# Substitutions in a minibinder for a phospho-sugar glycosidase domain-containing protein

The target was a phospho-sugar glycosidase domain-containing protein from Bacillota.

Target sequence: MITLNMVDDIIISNCYPSAQELAELKDLDCQLVTFDVQSLIELPKIEKKILFEELHFHRGDINEYMIRSTQSRVKYKGYHFDVLHTPEIIHKGDIVIESSEYGHYAGELQIALKDMKNSGMSNVVGRIKDEEIMILDYIKPWQKFRLREIKESTCCI

Starting binder: QRVEIELFGETVEFDPYDPRAVRRFTRRARRGMAARGLSLEKHTSYIELILGAMREMAARQRRAAQ

Backbone model:
Amino acid sequence: MITLNMVDDIIISNCYPSAQELAELKDLDCQLVTFDVQSLIELPKIEKKILFEELHFHRGDINEYMIRSTQSRVKYKGYHFDVLHTPEIIHKGDIVIESSEYGHYAGELQIALKDMKNSGMSNVVGRIKDEEIMILDYIKPWQKFRLREIKESTCCI
Amino acid sequence: QRVEIELFGETVEFDPYDPRAVRRFTRRARRGMAARGLSLEKHTSYIELILGAMREMAARQRRAAQ
């Protein structure tokens, strides 16, 4: 089992989209994909915003282990991401927000495509609804997506 | 060119550029999503995502065969 954030999982020379790349993504007439997500822990306000209020893009590098959405690292630069919930195994469909212990990647949102070991620095904050996990296999580079919180108690009278 | 994918644990193989095959797949996928409780507004976006990926796979297979 491979530990999350092992060297060579991601070879990225630039962790931030250029202004031109962002403009090109906004100009795409591409569908928005929405995943329903079960929260796994209580989150600080900023991290809940990252999870459920931000628009995400699949960063277009080749990575068989994770979908990466890197814009939160820029938007929330300077925020300290405490270690909150770091289960030993990250399962396919789990959603990660990297803690500040991971340094440069602090605040990045990731979705696991395979089971992997947690280095102890990656907060598992949510999980994609089981029935939707297979859709992750079809997410293409730069696919726009949102995460929607499952709210169980309020759907009934 | 025919492409193979898994849909809800079942192998499905068809040409993603063939309109009749696409219609059959779409009906099958909608039934599978409905049976699993996926909300109706997601059916179209998920199906389009799968078909887009299959078409990219078919295009890559065609290039590799050249």

All structures and binding changes described here were predicted by computation, and none was checked by experiment.

## L38F and E41R

In the starting binder, the first parent, loop residue L38 lay against target E131 and E132, while E41 in the second helix formed a salt bridge with target R148. In the model, L38F with E41R seemed to disfavor complex formation, and the pair was discarded. F38 kept both neighbors, but R41 found no lasting partner, and binder I5 and F8 lost contact with target Y138 and M134. These losses may explain the result, though neither substitution was isolated.

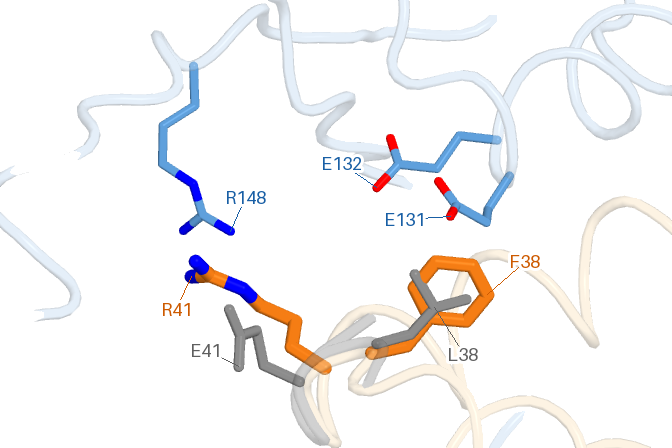
L38F and E41R near target E131, E132 and R148, with old side chains gray, new ones orange and target residues blue. Throughout, dashed lines are the polar contacts of just the one model drawn; the text follows the consensus of the predictions, so the two can differ.

## R36Y, L38K and S45I

Binder R36, in the first helix, rested on target E131 alongside L38, and S45 grazed target L32. Together, R36Y, L38K and S45I were expected to weaken binding and were dropped. The variant could not be placed reliably on the target, so the cause remained unclear.

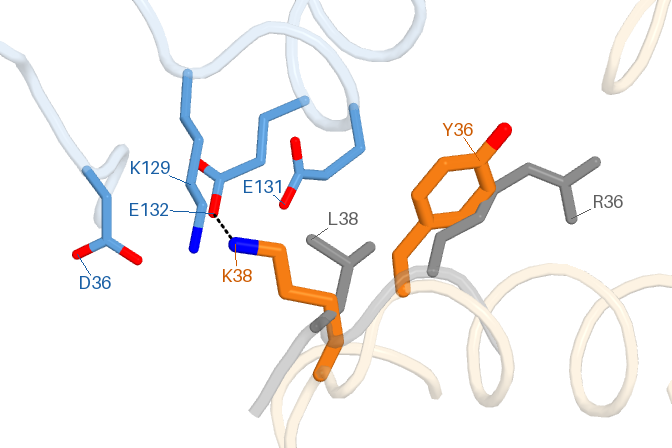
L38K and R36Y near target D36, K129, E131 and E132.

## E6K, F8R and R36H

Binder E6, in the first strand, hydrogen-bonded through its backbone to target Y138; loop residue F8 touched target M134, and R36 touched E131. The prediction was that E6K, F8R and R36H probably left the binder holding less tightly, so the parent stayed. No dependable binding geometry emerged. Arginine may be a poor substitute for a ring beside methionine, but any of the three could have contributed.

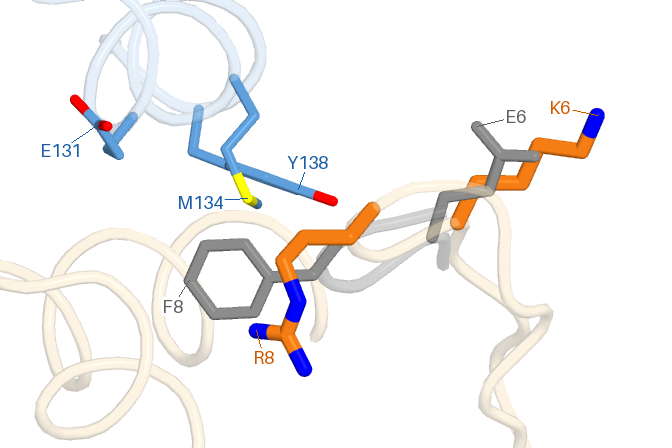
E6K and F8R, overlaid on the parent's pose, near target E131, M134 and Y138.

## F8V, R36Q and Y46F

Besides F8 and R36, this variant altered binder Y46 in the second helix, which contacted target V33, E132 and I135 and hydrogen-bonded to E132 and the T34 backbone. As modelled, F8V, R36Q and Y46F likely made a looser binder and were rejected. V8 lost M134, and Q36 only brushed E131. F46 gave up the hydrogen bonds but kept its packing and added target F35, while binder K42 picked up the T34 backbone. Shorter side chains at 8 and 36 may have cost useful contact.

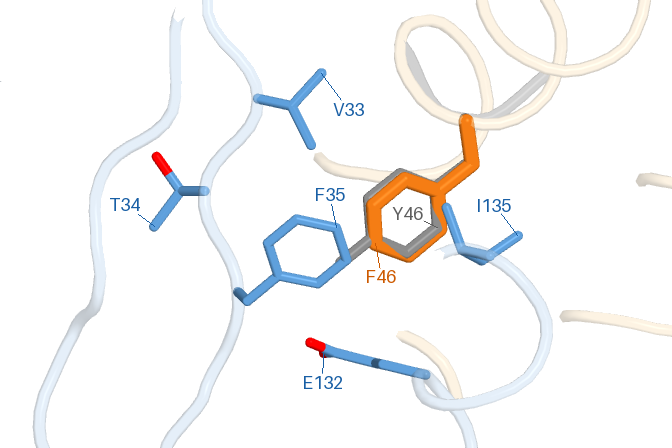
Y46F among target V33, T34, F35, E132 and I135.

## F8Y

F8Y added a hydroxyl to the binder ring lying on target M134. In predicted binding, the variant was superior to the parent and replaced it. Y8 retained M134 and gained a hydrogen bond to the target E131 backbone, which plausibly secured the loop without sacrificing nonpolar contact.

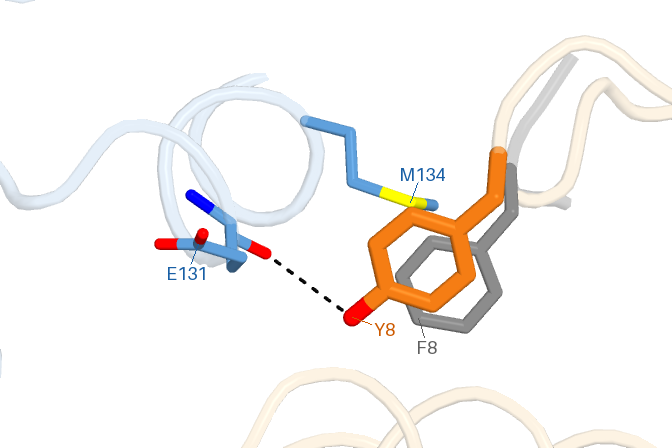
F8Y beside target E131 and M134.

## L7V and R36N

Binder L7, in the first strand, also lay on target M134, and R36 still met E131. L7V with R36N seemed to disfavor the modelled complex and was set aside. V7 kept M134 and binder E48 gained target Q31, but N36 scarcely reached E131. A long, positive side chain may suit that glutamate better, although the smaller valine could also have mattered.

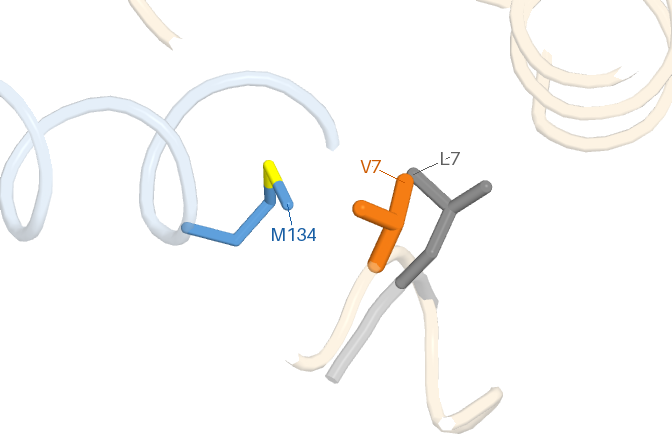
L7V against target M134.

## I50R

Binder I50, in the second helix, sat against target I135 and Y138. I50R was expected to weaken binding greatly and was discarded. The model gave no trustworthy placement, consistent with the cost of forcing a long, charged side chain into a hydrophobic contact.

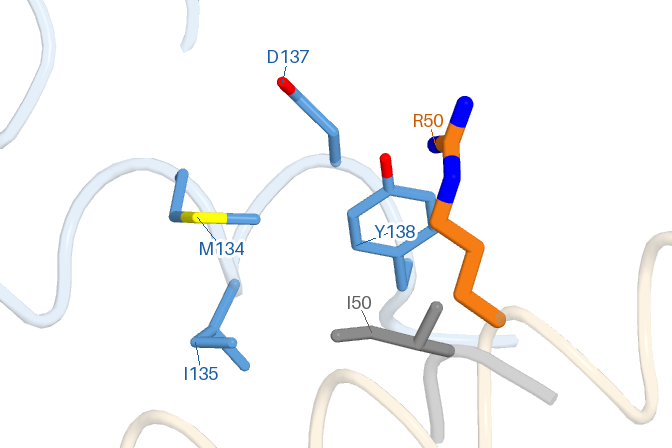
I50R, overlaid on the parent's pose, near target M134, I135, D137 and Y138.

## E6W, I50G and A53K

Binder E6, I50 and A53 all met target Y138, the first through its backbone and the others from the second helix. By prediction, E6W, I50G and A53K probably left the binder holding far less tightly, and they were dropped. The variant's position on the target was uncertain. Glycine removes packing and tends to destabilize helices, and lysine might crowd Y138, but these effects were not separated.

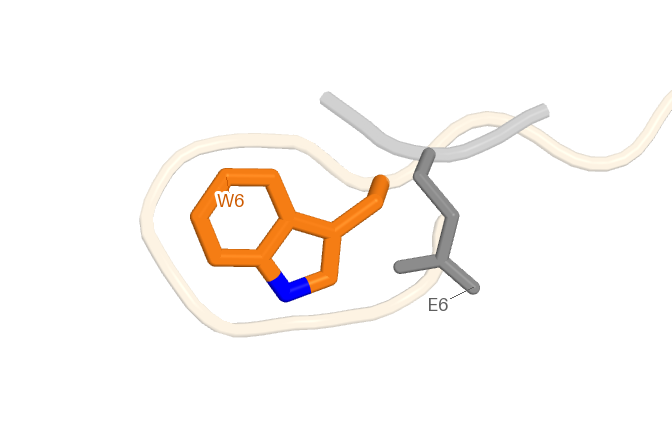
E6W, overlaid on the parent's pose, with no target residue close enough to show.

## I5V and G32L

Binder I5, in the first strand, leaned on target Y138, whereas G32 in the first helix had no persistent target contact. In the model, I5V with G32L likely made a tighter binder, which became the parent. V5 still met Y138, and binder L32 stayed off the interface. The contacts did not explain the gain; replacing glycine may have steadied the helix.

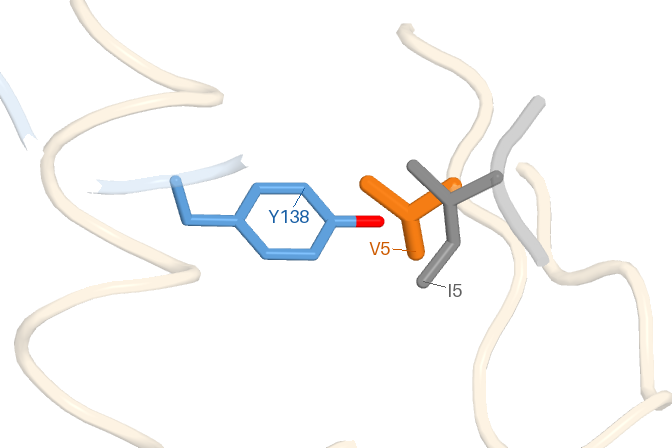
I5V against target Y138.

## L38F, S45I and L49A

Binder L38 now touched target E132, S45 skimmed target L32, and L49 in the second helix nestled among target V33, Y138, I139 and Q143. L38F, S45I and L49A made predicted binding far inferior to the parent's and were rejected. F38 contacted E131 and E132, I45 reached V33, and binder I50 regained I135, but A49 kept only a faint touch on Y138. Emptying the leucine's site was a plausible, though unisolated, cause.

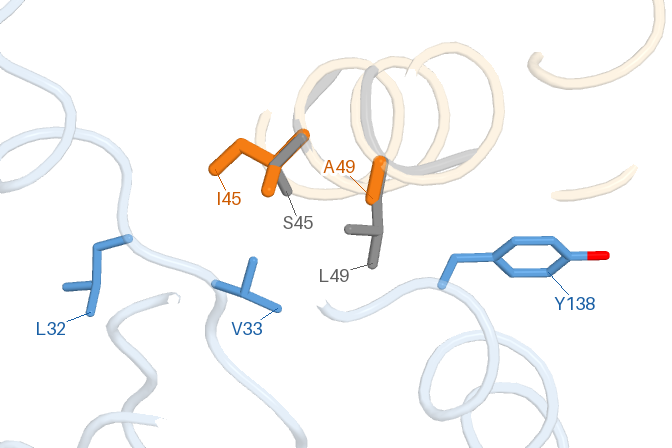
L49A and S45I near target L32, V33 and Y138, with the parent overlaid on the new pose.

## Y8F, H43Q and E56A

Binder Y8 touched target E131 and M134 and bonded to the E131 backbone; H43 and E56, in the second helix, had no stable partners. Y8F, H43Q and E56A seemed to leave modelled complex formation about unaffected, and the parent stayed. F8 kept only M134, Q43 remained free, and A56 grazed target K140. Binder L7 lost M134, and L49 lost V33. The hydroxyl was apparently dispensable here, unless the other substitutions offset its loss.

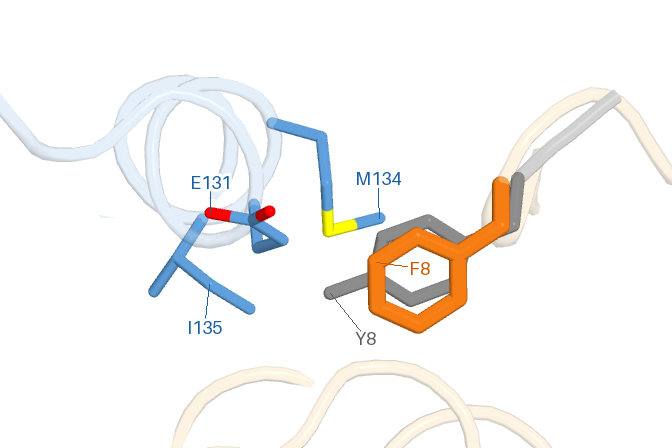
Y8F near target E131, M134 and I135.

## Y17F, H43Q and E56Q

Binder loop residue Y17, like H43 and E56, made no regular target contact. Y17F, H43Q and E56Q were expected to improve binding, and all were carried forward. F17 and Q43 stayed off the interface, Q56 lightly touched target K140, and binder M54 now met Y138. The second helix may have seated better, but no single substitution could be credited.

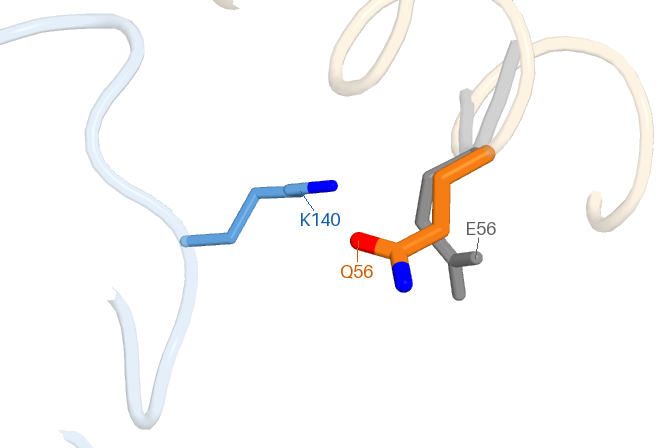
E56Q near target K140.

## E4R

Binder E4, in the first strand, had no lasting hold on the target. The charge reversal E4R probably left the binder holding about as tightly in the model, and it was not retained. R4 also lacked a partner, which may explain the tolerance. Binder E6 recovered its backbone bond to target Y138, and Q56 settled against K140, without evident benefit.

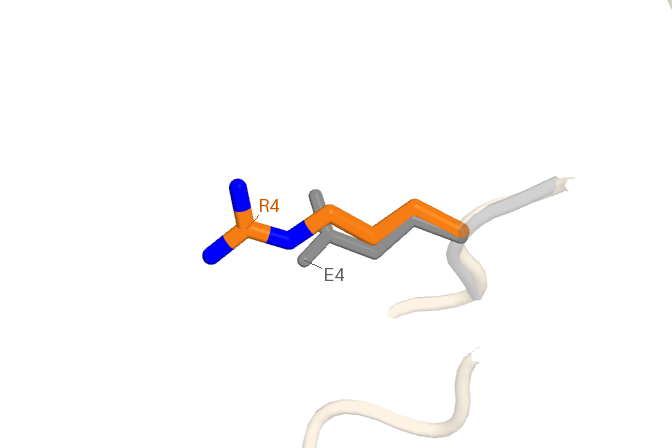
E4R, with the parent overlaid on the new pose and no target residue close enough to show.

## E6P, R28W and R60E

In the parent, binder E6 only skimmed target M134 and Y138, while R28 and R60, one in each helix, had no stable target contacts. As predicted, E6P, R28W and R60E likely made a tighter binder, the new parent. P6 formed a backbone hydrogen bond to Y138, necessarily through its carbonyl because proline lacks an amide hydrogen. Its ring may have held the strand in a favorable shape, though W28 and E60, still off the interface, could have helped indirectly.

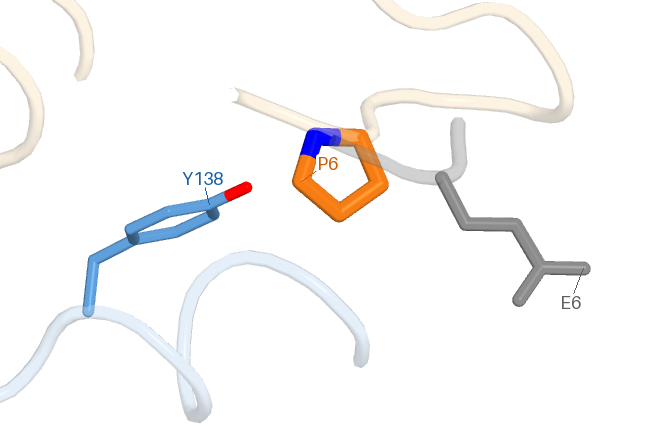
E6P beside target Y138.

## E4R and E41R

Binder E41 no longer paired with target R148, and E4 remained without a partner. E4R with E41R left predicted binding on par with the parent, which was kept. Neither arginine engaged the target, suggesting that charge at these positions mattered little in this background.

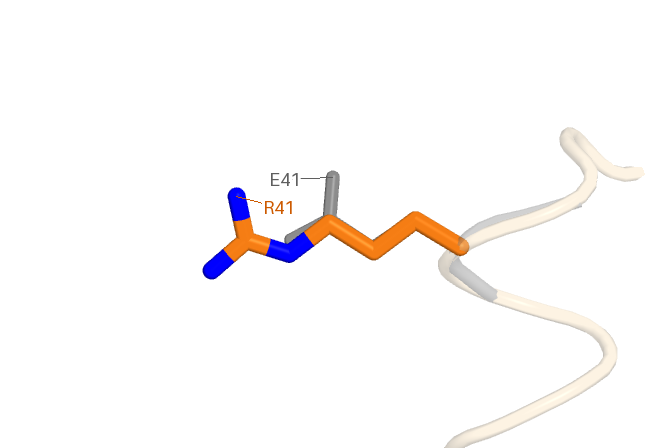
E41R, with the parent overlaid on the new pose and no target residue close enough to show.

## L40R and Y46F

Binder L40, in the second helix, had no regular target contact, whereas Y46 lay among target V33, F35, E132 and I135, hydrogen-bonding to E132 and the T34 backbone. L40R with Y46F seemed to leave modelled complex formation about unchanged and was not adopted. R40 stayed free, F46 preserved the packing without those bonds, and binder S45 gained a backbone hydrogen bond to target Q31. The ring therefore appeared more important than its hydroxyl.

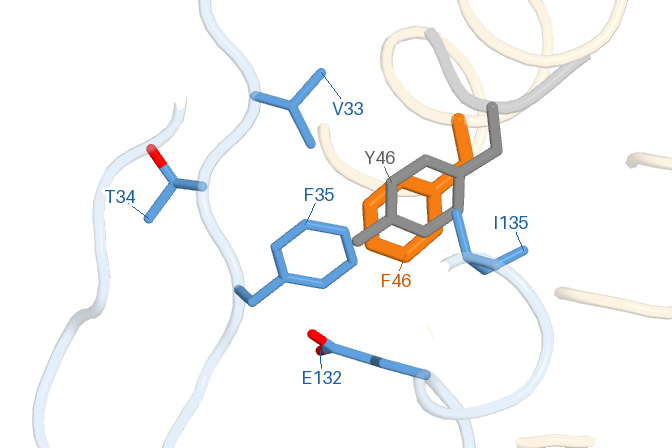
Y46F among target V33, T34, F35, E132 and I135.

## The resulting design

The best design carried I5V, E6P, F8Y, Y17F, R28W, G32L, H43Q, E56Q and R60E. It was predicted to bind far better than the starting binder, with a confidently modelled interface.

Final binder: QRVEVPLYGETVEFDPFDPRAVRRFTRWARRLMAARGLSLEKQTSYIELILGAMRQMAAEQRRAAQ

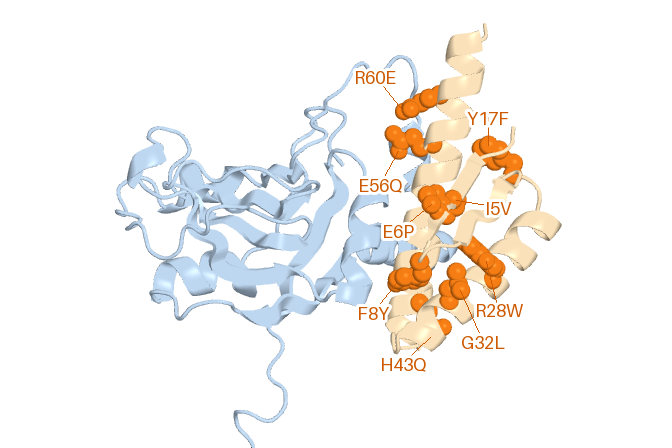
The final complex, with the target pale blue, the binder pale orange and side chains that differ from the start as orange spheres.

## What the target wants from a binder

The predictions favored nonpolar cover for target M134, I135, Y138 and V33. The binder's second helix supplied an aromatic ring at 46, leucine at 49, isoleucine at 50, and A53 and M54 against Y138. Its first strand and adjoining loop supplied V5 and a backbone bond from P6 at Y138, with L7 and an aromatic residue at 8, preferably tyrosine, on M134.

Positive side chains bordered this patch. Binder R36 lay on target E131, and K42, which was never substituted, formed salt bridges with target D36 and E132 despite nearby R148.

The predictions argued most clearly against arginine at binder position 50. Variants that shrank 49 or 50, removed the ring at 8, or replaced R36 or L38 also fared worse, although each carried other substitutions. Position 4 tolerated charge reversal, as did 41 once its salt bridge had lapsed.